Target, a YrhB family protein from Streptomyces: MIEESRARELAEEFAKGYSLEMEFAIMPRPPVRRGDIAYFGCQSATFLRTRNWRDMAVGGGPVAVNLVTGECRMLGADEAAEMEL
Starting binder, a minibinder: DEEELKELEERIEEEIERILRRRGYDVSVRVKIRDRSDDEEPEYTIVIIIEVRRKNGSPAKYIPFMILIPDPSEVNEENLEDLVDRIEERVLN

Predicted structure:
């Protein structure tokens, strides 16, 4: 299985490329792990730097990384809320 | 403390509802805050669900989204106005 540090790198690369209008960054805390999936919190890189709430990402969920395959996807808030992420 | 988080949830719910209703939306807002902090890094997850209703009987629309913030002390009226601006721009318009 992919190690957590490598999974974080995959999540960071995925988040950075997810939107052309807003760069997402992965939050520093450890991911939530459910089976073979690691869930990494994300937020606007600009907001994390400026702390101006006008720069905040809205509607981006955590990035899910499959620890077996390395595949990434962005969750919706509905799914994240139901999973208590 | 759980009671403090519940009070914060209610404050955010009420404030976002007030702002959006003043802007002409018929909304209900529910907020859940999870403390994801560890010993070294504060981190909070704020899940916000906005139900937007039409006055003439049109179906309700649910707009769920999630926000992660490093510090809940940054929650204040000015920042919530900015957040609502982002919500309206991104999700409601």
């Amino acid at each position: 299985m992919i190690e957590e540090s490598r999974a974080r790198e995959l999540a960071e690369e995925f988040a950075k490329g997810y939107s052309l209008e807003m760069e997402f960054a992965i939050m520093p805390r450890p991911p939530v792990r459910r089976g073979d999936i690691a869930y990494f919190g994300c937020q606007s890189a600009t907001f994390l730097r400026t702390r101006n709430w006008r720069d905040m990402a809205v509607g981006g969920g955590p990035v899910a990384v499959n620890l077996v395959t390395g595949e990434c996807r962005m969750l919706g808030a509905d799914e994240a809320a139901e999973m208590e992420l | 403390d759980e009671e403090e988080l519940k009070e914060l949830e209610e404050r955010i719910e009420e404030e976002i509802e007030r702002i959006l209703r003043r802007r002409g939306y018929d909304v209900s807002v529910r907020v859940k805050i999870r403390d994801r902090s560890d010993d070294e890094e504060p981190e909070y997850t704020i899940v916000i669900i906005i139900e937007v209703r039409r006055k003439n009987g049109s179906p309700a629309k649910y707009i769920p989204f999630m926000i992660l913030i490093p510090d809940p002390s940054e929650v204040n009226e000015e920042n919530l106005e900015d957040l609502v601006d982002r919500i309206e721009e991104r999700v409601l318009n």

Every structure and every effect on binding described here was predicted by computer; none was measured in a laboratory.

## Trial 1: V75Y and R86K

Once V75Y and R86K are introduced, the binder becomes a weaker binder by prediction, so the parent sequence stays as it is. Val75 sits in a binder loop and only brushes target Trp53. Arg86, on the second helix, packs against target Val58, and its side chain hydrogen-bonds to the backbone of target Met56. Lys86 keeps the positive charge, but the model finds no reliable placement for the edited binder. The contacts therefore cannot say which edit does the harm.

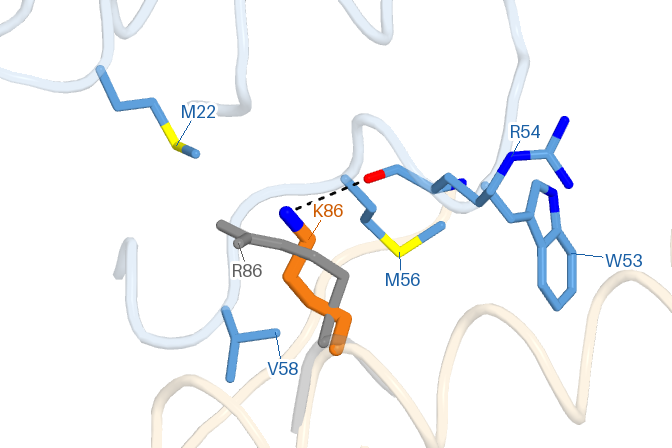
Close-up of R86K, with target residues Trp53, Arg54, Met56 and Val58 among those drawn; old side chain gray, new one orange, target blue. Throughout, dashed lines are the polar contacts of just the one model drawn; the text counts only contacts that most of the models share.

## Trial 2: P64R, N79L and D85Q

Type of entry: variant. Change: P64R, N79L and D85Q. Predicted verdict: strongly destabilizing for binding. The parent sequence is kept. Pro64, on the third strand, packs on target Ala77 and Asp78; Asn79, on helix 2, packs on Trp53; Asp85, also on helix 2, forms a salt bridge with Arg54. The variant has no dependable modelled pose. One plausible factor is that Gln85 is uncharged and cannot replace that salt bridge, but three edits arrive together and none can be singled out.

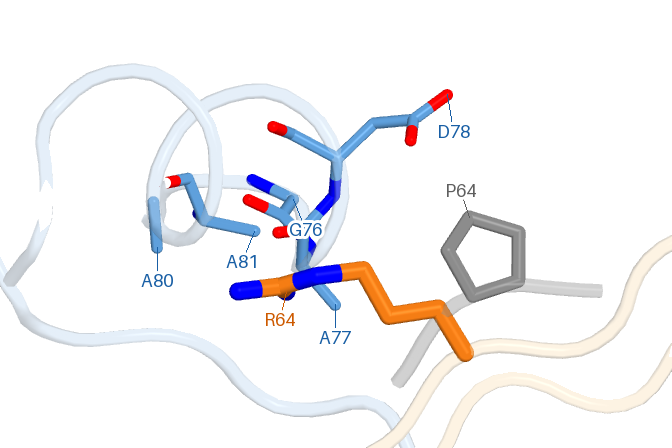
Close-up of P64R, the variant laid onto the earlier design's pose, with target residues Ala77, Asp78, Ala80 and Ala81 among those drawn.

## Trial 3: D38W and R86T

When D38W and R86T are introduced, the predicted complex with the target is no different, to within what the ranking can tell. Neither edit is carried forward. Asp38, in a binder loop, lightly touches target Pro30; Trp38 packs on Pro28, Arg29 and Pro30. Thr86 still packs on Val58 but gives up the hydrogen bond to the Met56 backbone. A likely reading is that the broad new contact at 38 offsets the loss at 86.

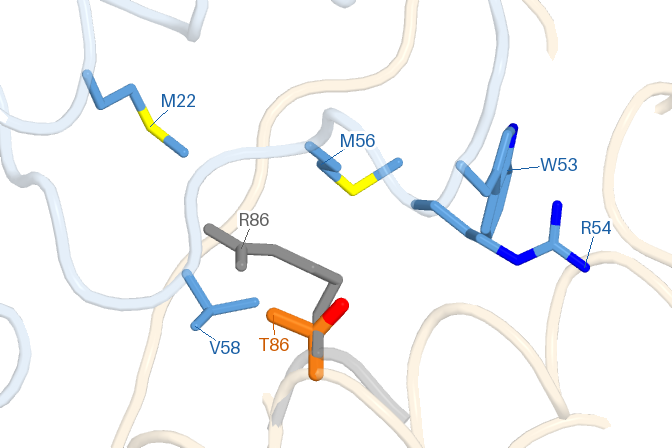
Close-up of R86T, with target residues Trp53, Arg54, Met56 and Val58 among those drawn.

## Trial 4: L83Y and R86M

Following L83Y and R86M, this binder is expected to bind the target much less tightly, and the parent sequence stands. Leu83 is on helix 2 and packs on target Trp53, one turn or so from Arg86 and its contacts with Met56 and Val58. Tyr83 is larger and carries a hydroxyl; Met86 is uncharged. No trustworthy pose emerges for the pair, so their contacts cannot be compared with the old ones, and the blame cannot be divided.

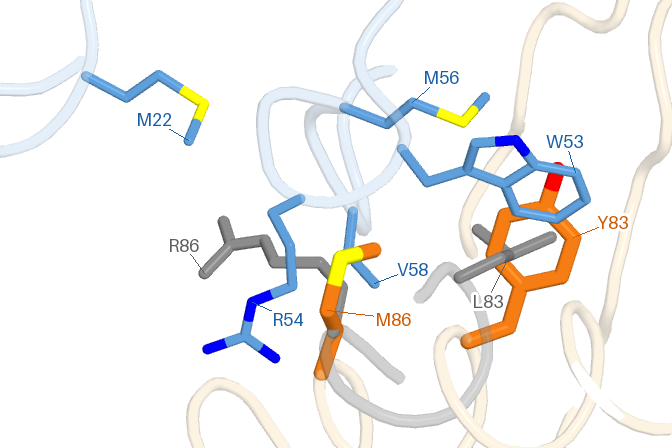
Close-up of L83Y and R86M, with target residues Trp53, Arg54, Met56 and Val58 among those drawn.

## Trial 5: R36I, M66Y and R86Y

Once R36I, M66Y and R86Y are introduced, the binder becomes a much weaker binder in the predictions. The parent sequence remains. Arg36, in a loop, packs on target Arg29 and Leu85, and its side chain hydrogen-bonds to the backbone of Glu84 and Leu85. Met66, on strand 3, packs on Gly61 and Pro62. The model cannot place the variant with confidence. Ile36 has no polar side-chain group to replace those hydrogen bonds, which may contribute, though the tyrosines at 66 and 86 are equally open to suspicion.

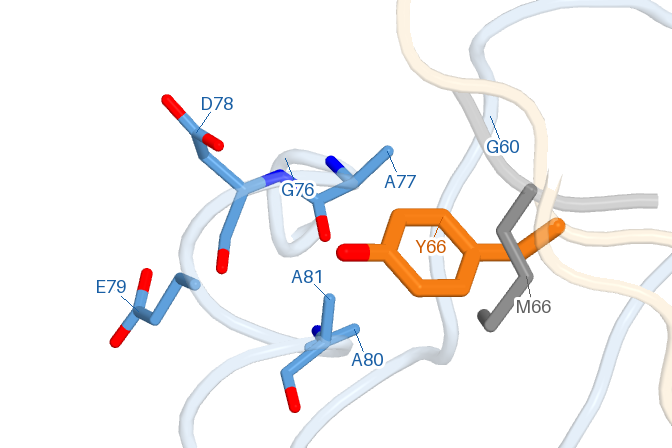
Close-up of M66Y, the variant laid onto the earlier design's pose, with target residues Gly60, Ala77, Ala80 and Ala81 among those drawn.

## Trial 6: E43T, I67V and L68H

Type of entry: variant. Change: E43T, I67V and L68H. Predicted verdict: neutral for binding. The parent sequence is retained. Glu43, in a loop, packs on target Met27 and Arg29 and pairs its charge with Arg29; Thr43 keeps only the packing on Arg29. On strand 3, Val67 holds the contact with Met56, while His68 keeps Met27 but loses Gly41. Much of the packing survives, which may be why the combined change costs so little.

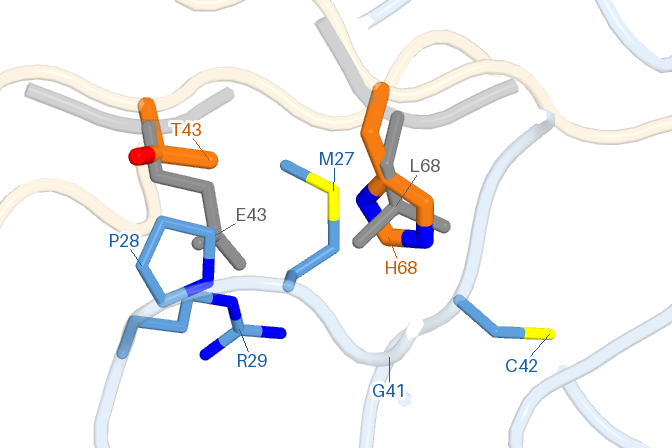
Close-up of E43T and L68H, with target residues Met27, Pro28, Arg29, Gly41 and Cys42 drawn.

## Trial 7: D38E and L80F

When D38E and L80F are introduced, the complex with the target is predicted to be much weaker, so neither edit is kept. Both positions lie at the margin of the interface: Asp38 lightly touches target Pro30, and Leu80, on helix 2, lightly touches Trp53. Glu38 preserves the negative charge, and Phe80 exchanges one nonpolar side chain for a larger aromatic one. The variant has no well-defined pose, and such slight starting contacts do not explain so large a drop.

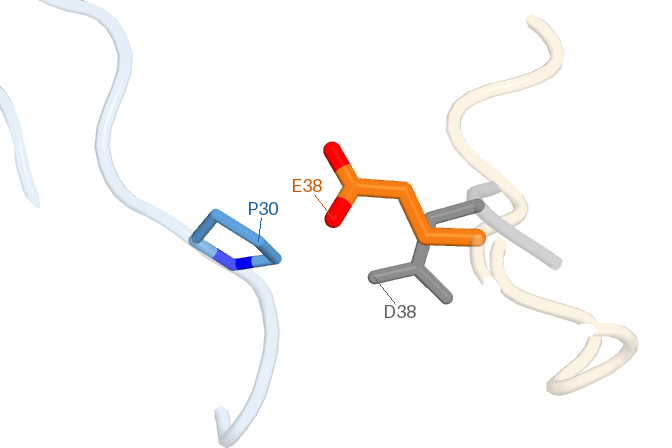
Close-up of D38E, with target residue Pro30 drawn.

## Trial 8: M66W and R90E

Following M66W and R90E, this binder is predicted to bind the target much more tightly, and both edits enter the parent sequence. Met66 touches target Gly61 and Pro62; Trp66 keeps both and adds Ala77, Ala80 and Leu85. The larger aromatic surface probably suits this mostly nonpolar patch. On helix 2, Arg90 grazes Val58, whereas Glu90 packs on it. Nearby, Ile67 gains Val58, Ile69 gains Met56 and Pro70 gains Phe47, while Ile87 loses Val58. The edits were not separated, so the credit is shared.

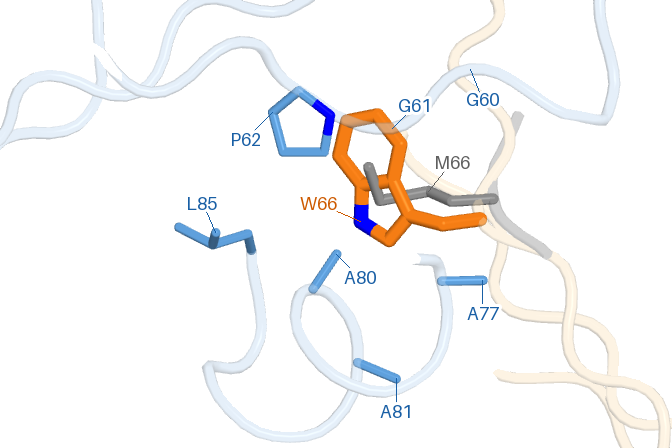
Close-up of M66W, with target residues Gly61, Pro62, Ala77, Ala80 and Leu85 among those drawn.

## Trial 9: T45V, P64A and R86L

Once T45V, P64A and R86L are introduced, the binder becomes a tighter binder by prediction, and all three join the parent sequence. Residue 45, on strand 2, brushes target Leu85 before and after. Ala64 keeps Pro64's packing on Ala77 and Asp78. Leu86 gives up Arg86's hydrogen bond to the Met56 backbone but packs on Arg54, Met56 and Val58. A nonpolar side chain plausibly suits Met56 and Val58, although Met86 in trial 4, tested alongside L83Y, shows that being nonpolar is no guarantee.

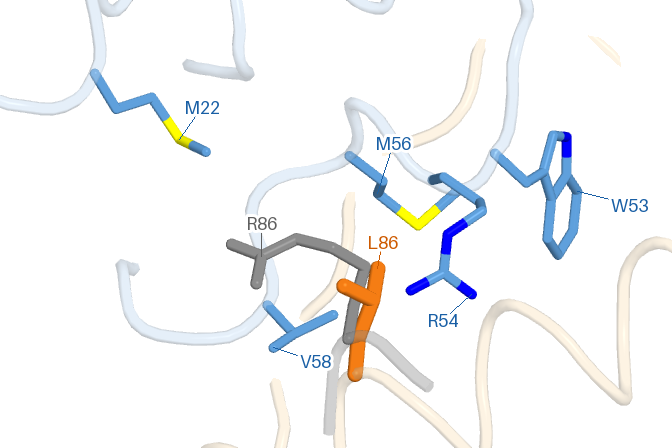
Close-up of R86L, with target residues Trp53, Arg54, Met56 and Val58 among those drawn.

## Trial 10: E41K and E43D

Type of entry: variant. Change: E41K and E43D. Predicted verdict: strongly destabilizing for binding. The parent sequence is unchanged. Both residues sit in the loop facing target Met27, Pro28 and Arg29. Glu41 packs on Pro28; Lys41 merely skims Pro28 and Arg29. Asp43 gains a salt bridge with Arg29 but loses Met27. Placing positively charged Lys41 beside Arg29 may be unfavorable, and the new salt bridge evidently does not rescue the pair.

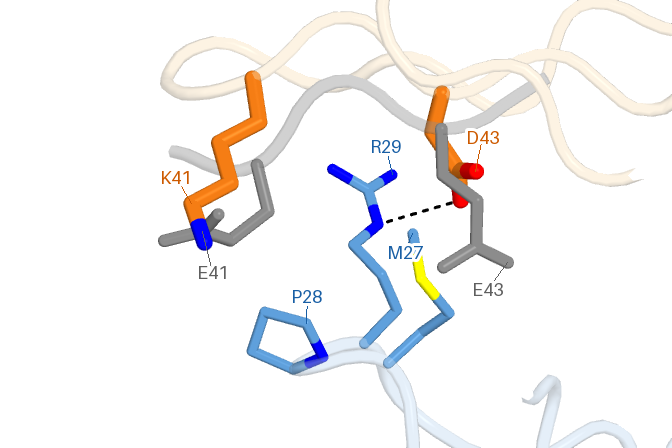
Close-up of E41K and E43D, with target residues Met27, Pro28 and Arg29 drawn.

## Trial 11: L83F and L86F

When L83F and L86F are introduced, the complex with the target is predicted to be much weaker. The parent sequence keeps both leucines. These helix 2 side chains cover neighboring parts of the target: Leu83 packs on Trp53, and Leu86 on Arg54, Met56 and Val58. Phenylalanine is also nonpolar but bulkier, and two of them may crowd this surface. That remains a guess, since the model settles on no pose for the variant.

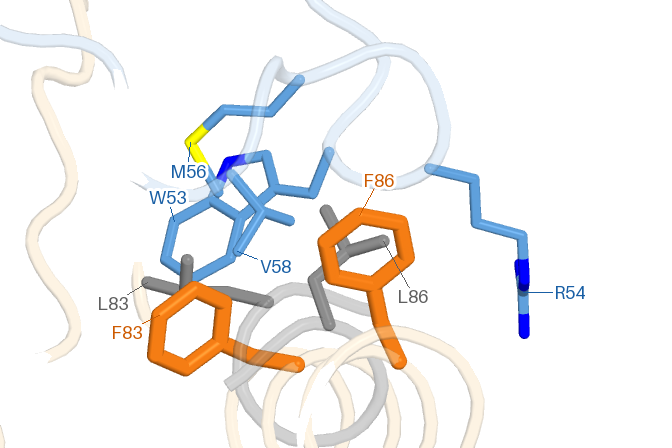
Close-up of L83F and L86F, with target residues Trp53, Arg54, Met56 and Val58 drawn.

## Trial 12: R36L, V47M and A64V

Following R36L, V47M and A64V, this binder is predicted to bind the target much less tightly, and the parent sequence holds. The whole pose shifts. Leu36 still packs on target Arg29, but the backbone hydrogen bond from position 36 to Arg29 disappears. Met47, on strand 2, trades Ala81 for Leu85; Val64 loses Asp78. Arg34 leaves Glu84 and now lies near Arg29, a like-charge approach that may count against the variant. No single edit can be held responsible.

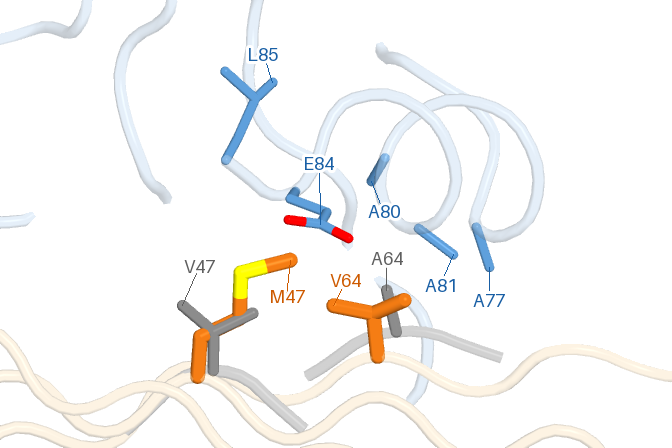
Close-up of V47M and A64V, the old binder laid onto the new pose, with target residues Ala77, Ala80, Ala81, Glu84 and Leu85 drawn.

## Trial 13: I67F and L83I

Once I67F and L83I are introduced, the binder becomes a much weaker binder in the predictions, so neither is adopted. Ile67, on strand 3, packs on target Met56 and Val58; Phe67 retains only Met56, perhaps because its bulk fits less well. Ile83 keeps Trp53 and even adds Met56. Elsewhere, Pro70 loses Leu48 and Val75 loses Trp53. The gain at 83 does not make up for the rest.

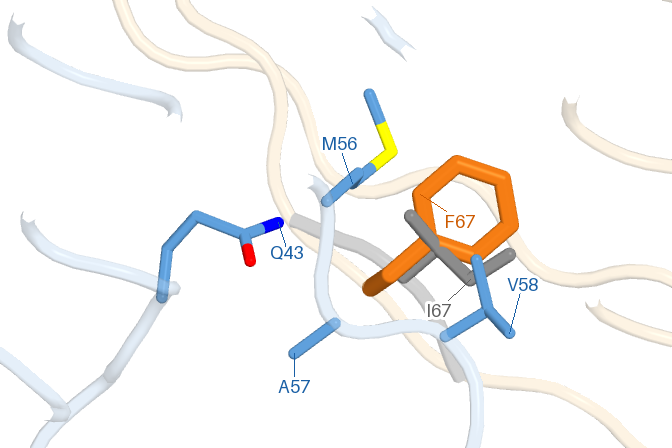
Close-up of I67F, with target residues Gln43, Met56, Ala57 and Val58 drawn.

## Trial 14: L83I and E89D

Type of entry: variant. Change: L83I and E89D. Predicted verdict: strongly destabilizing for binding. The parent sequence stays put. Ile83 still packs on target Trp53. Glu89, further along helix 2, forms a salt bridge with Arg54, whereas Asp89 makes no lasting contact with the target. Aspartate has the same charge on a shorter side chain, so reach is a reasonable suspect. The backbone hydrogen bond from Arg36 to Arg29 is also lost, as is Pro70's contact with Leu48.

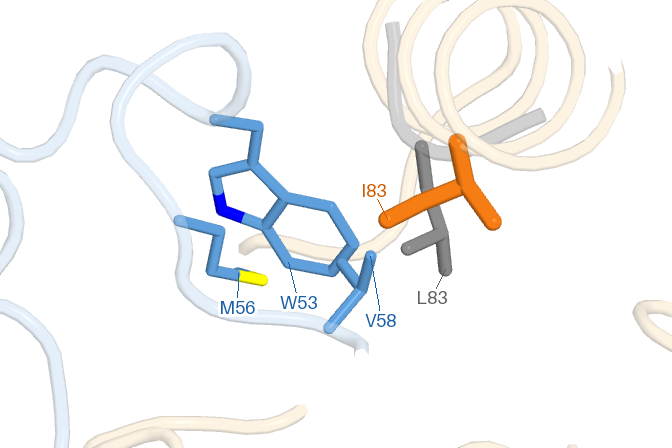
Close-up of L83I, with target residues Trp53, Met56 and Val58 drawn.

## Trial 15: V45I and E90H

When V45I and E90H are introduced, the complex with the target is predicted to be weaker, and the parent sequence is retained. The edited positions look almost unchanged: residue 45 still grazes target Leu85, and His90 packs on Val58 as Glu90 did. Other contacts are rearranged. Val47 gains Ala77 and Ile49 gains Asp78, but Ala64 loses Ala77, and Arg36 loses its backbone hydrogen bond to Arg29. This mixture does not clearly explain the decline.

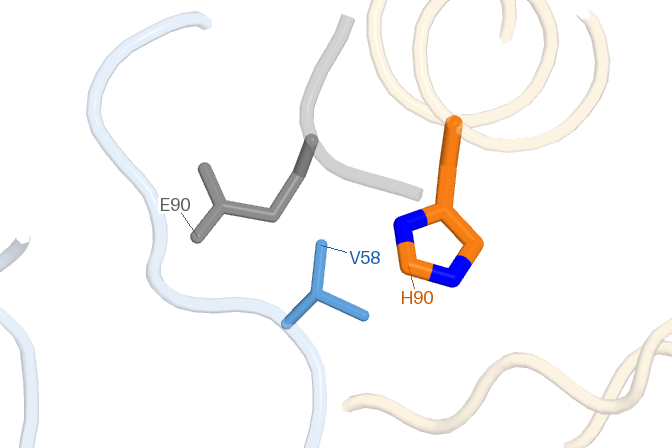
Close-up of E90H, the old binder laid onto the new pose, with target residue Val58 drawn.

## Trial 16: A64S and E89I

Following A64S and E89I, this binder is predicted to bind the target much less tightly. The parent sequence is not altered. Ser64 still packs on target Asp78 but no longer on Ala77. Ile89 has no charge with which to replace Glu89's salt bridge to Arg54, and it finds no steady contact of its own; that loss probably matters. On strand 3 and just beyond it, Ile69 loses Trp53 and Pro70 loses Leu48.

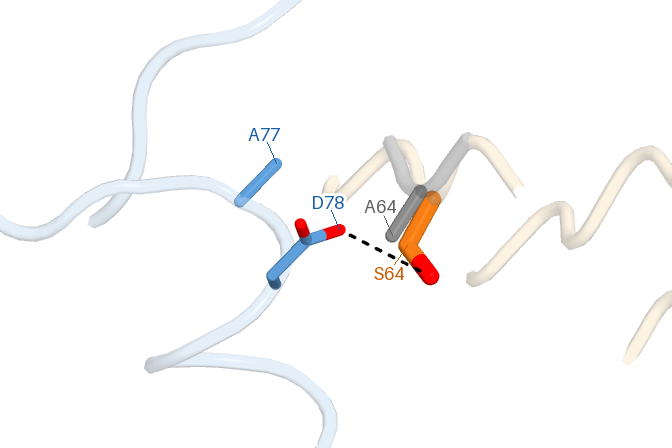
Close-up of A64S, with target residues Ala77 and Asp78 drawn.

## Trial 17: L68S and E74Y

Once L68S and E74Y are introduced, the binder becomes a much weaker binder by prediction, and the parent sequence is kept. Ser68 preserves the backbone hydrogen bond to target Gln43 but loses the packing on Met27 and Gly41. Glu74, in a loop, has a salt bridge with Arg51 and a hydrogen bond to Trp53. Tyr74 packs instead on Phe47, Leu48 and Arg51 and hydrogen-bonds to the Leu48 backbone. These new contacts apparently do not repay the lost ones, perhaps because tyrosine cannot supply the negative charge.

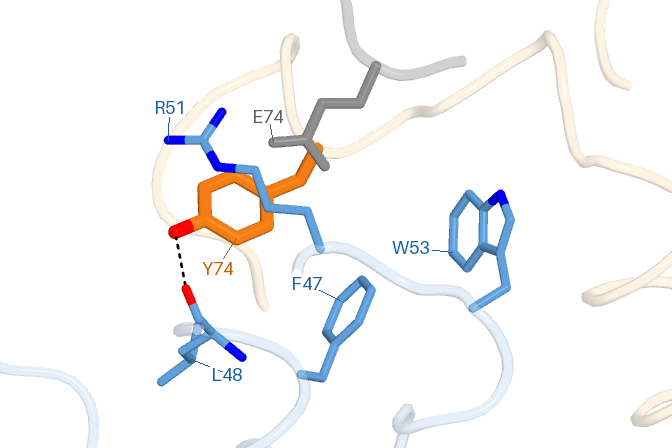
Close-up of E74Y, with target residues Phe47, Leu48, Arg51 and Trp53 drawn.

## Trial 18: E10K and E41H

Type of entry: variant. Change: E10K and E41H. Predicted verdict: stabilizing for binding. Both edits pass into the parent sequence. Residue 10, on helix 1, has no steady contact with the target before or after. Glu41 packs on target Pro28; His41 packs on Pro28 and Arg29. The wider contact at 41 is the only visible clue to the gain, though E10K could have an influence that the contacts do not reveal.

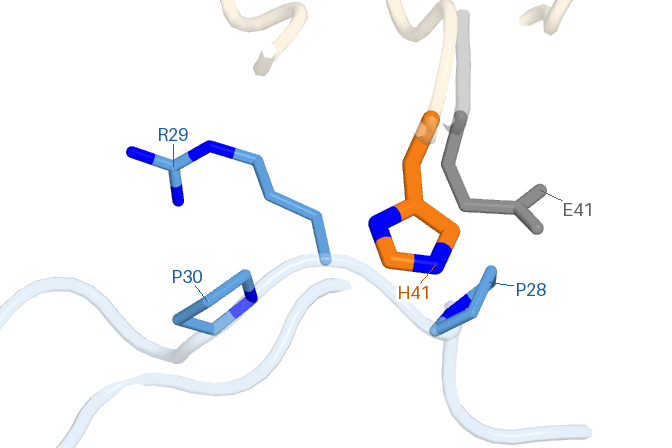
Close-up of E41H, with target residues Pro28, Arg29 and Pro30 drawn.

## Trial 19: E74D and D82V

When E74D and D82V are introduced, the predicted complex with the target is about as tight as before, and neither edit is carried forward. Asp74 keeps the salt bridge with target Arg51 and the packing on Trp53, but not the hydrogen bond to Trp53. Val82, on helix 2, packs on Trp53 and Arg54 just as Asp82 did. Pro70 loses Leu48, and Leu86 loses Arg54 and Met56. Retaining the negative charge at 74 may help to limit the cost.

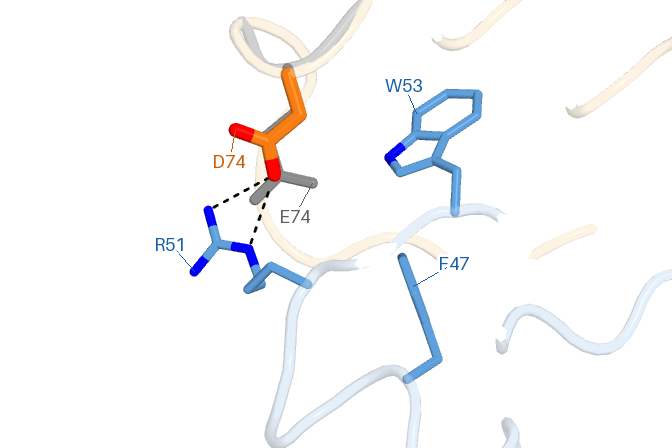
Close-up of E74D, with target residues Phe47, Arg51 and Trp53 drawn.

## What this target wants from a binder

The best design overall is the parent sequence as it stands after trial 18, predicted to bind far more tightly than the starting binder.

Final binder: DEEELKELEKRIEEEIERILRRRGYDVSVRVKIRDRSDDEHPEYVIVIIIEVRRKNGSPAKYIAFWILIPDPSEVNEENLEDLVDLIEEEVLN

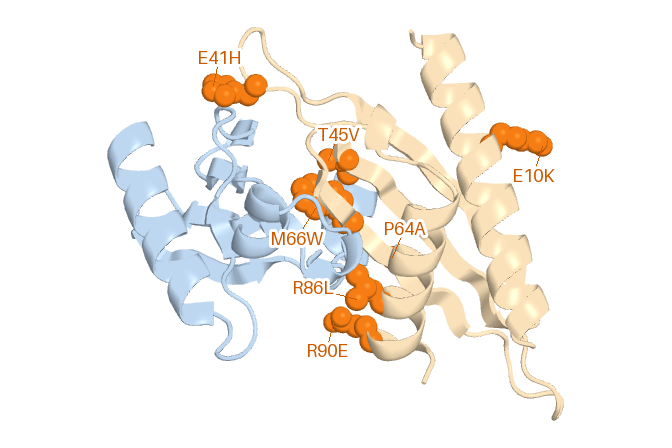
The whole final complex, with the target pale blue, the binder pale orange, and the side chains that differ from the start shown as orange spheres.

The predictions favor a nonpolar third strand. Trp66 covers target Gly61, Pro62, Ala77, Ala80 and Leu85, and it arrives with the largest gain, shared with R90E. Tyr66 appears only in a failed triple edit. Position 67 tolerates valine in a neutral combination, while phenylalanine belongs to a poor one. At 64, small alanine sits in the best design; arginine, valine and serine all occur in much weaker combinations.

On helix 2, leucine is favored at 83 and 86, against Trp53, Met56 and Val58. Tyrosine, phenylalanine and isoleucine at 83 all coincide with large losses, though never alone. At 86, threonine is tolerated in one pair, while lysine, methionine, tyrosine and phenylalanine appear in weaker variants.

Charge matters around target Arg51 and Arg54. The predictions favor an acid at 74, glutamate at 89 and aspartate at 85, each able to form a salt bridge. Beside target Arg29, histidine at 41 looks more promising than lysine. Arg36 is best left alone, since both nonpolar replacements accompany large losses.

The things to avoid are bulk on helix 2, lost acids near the target's arginines, and confidence in any one edit that was only ever tested in company.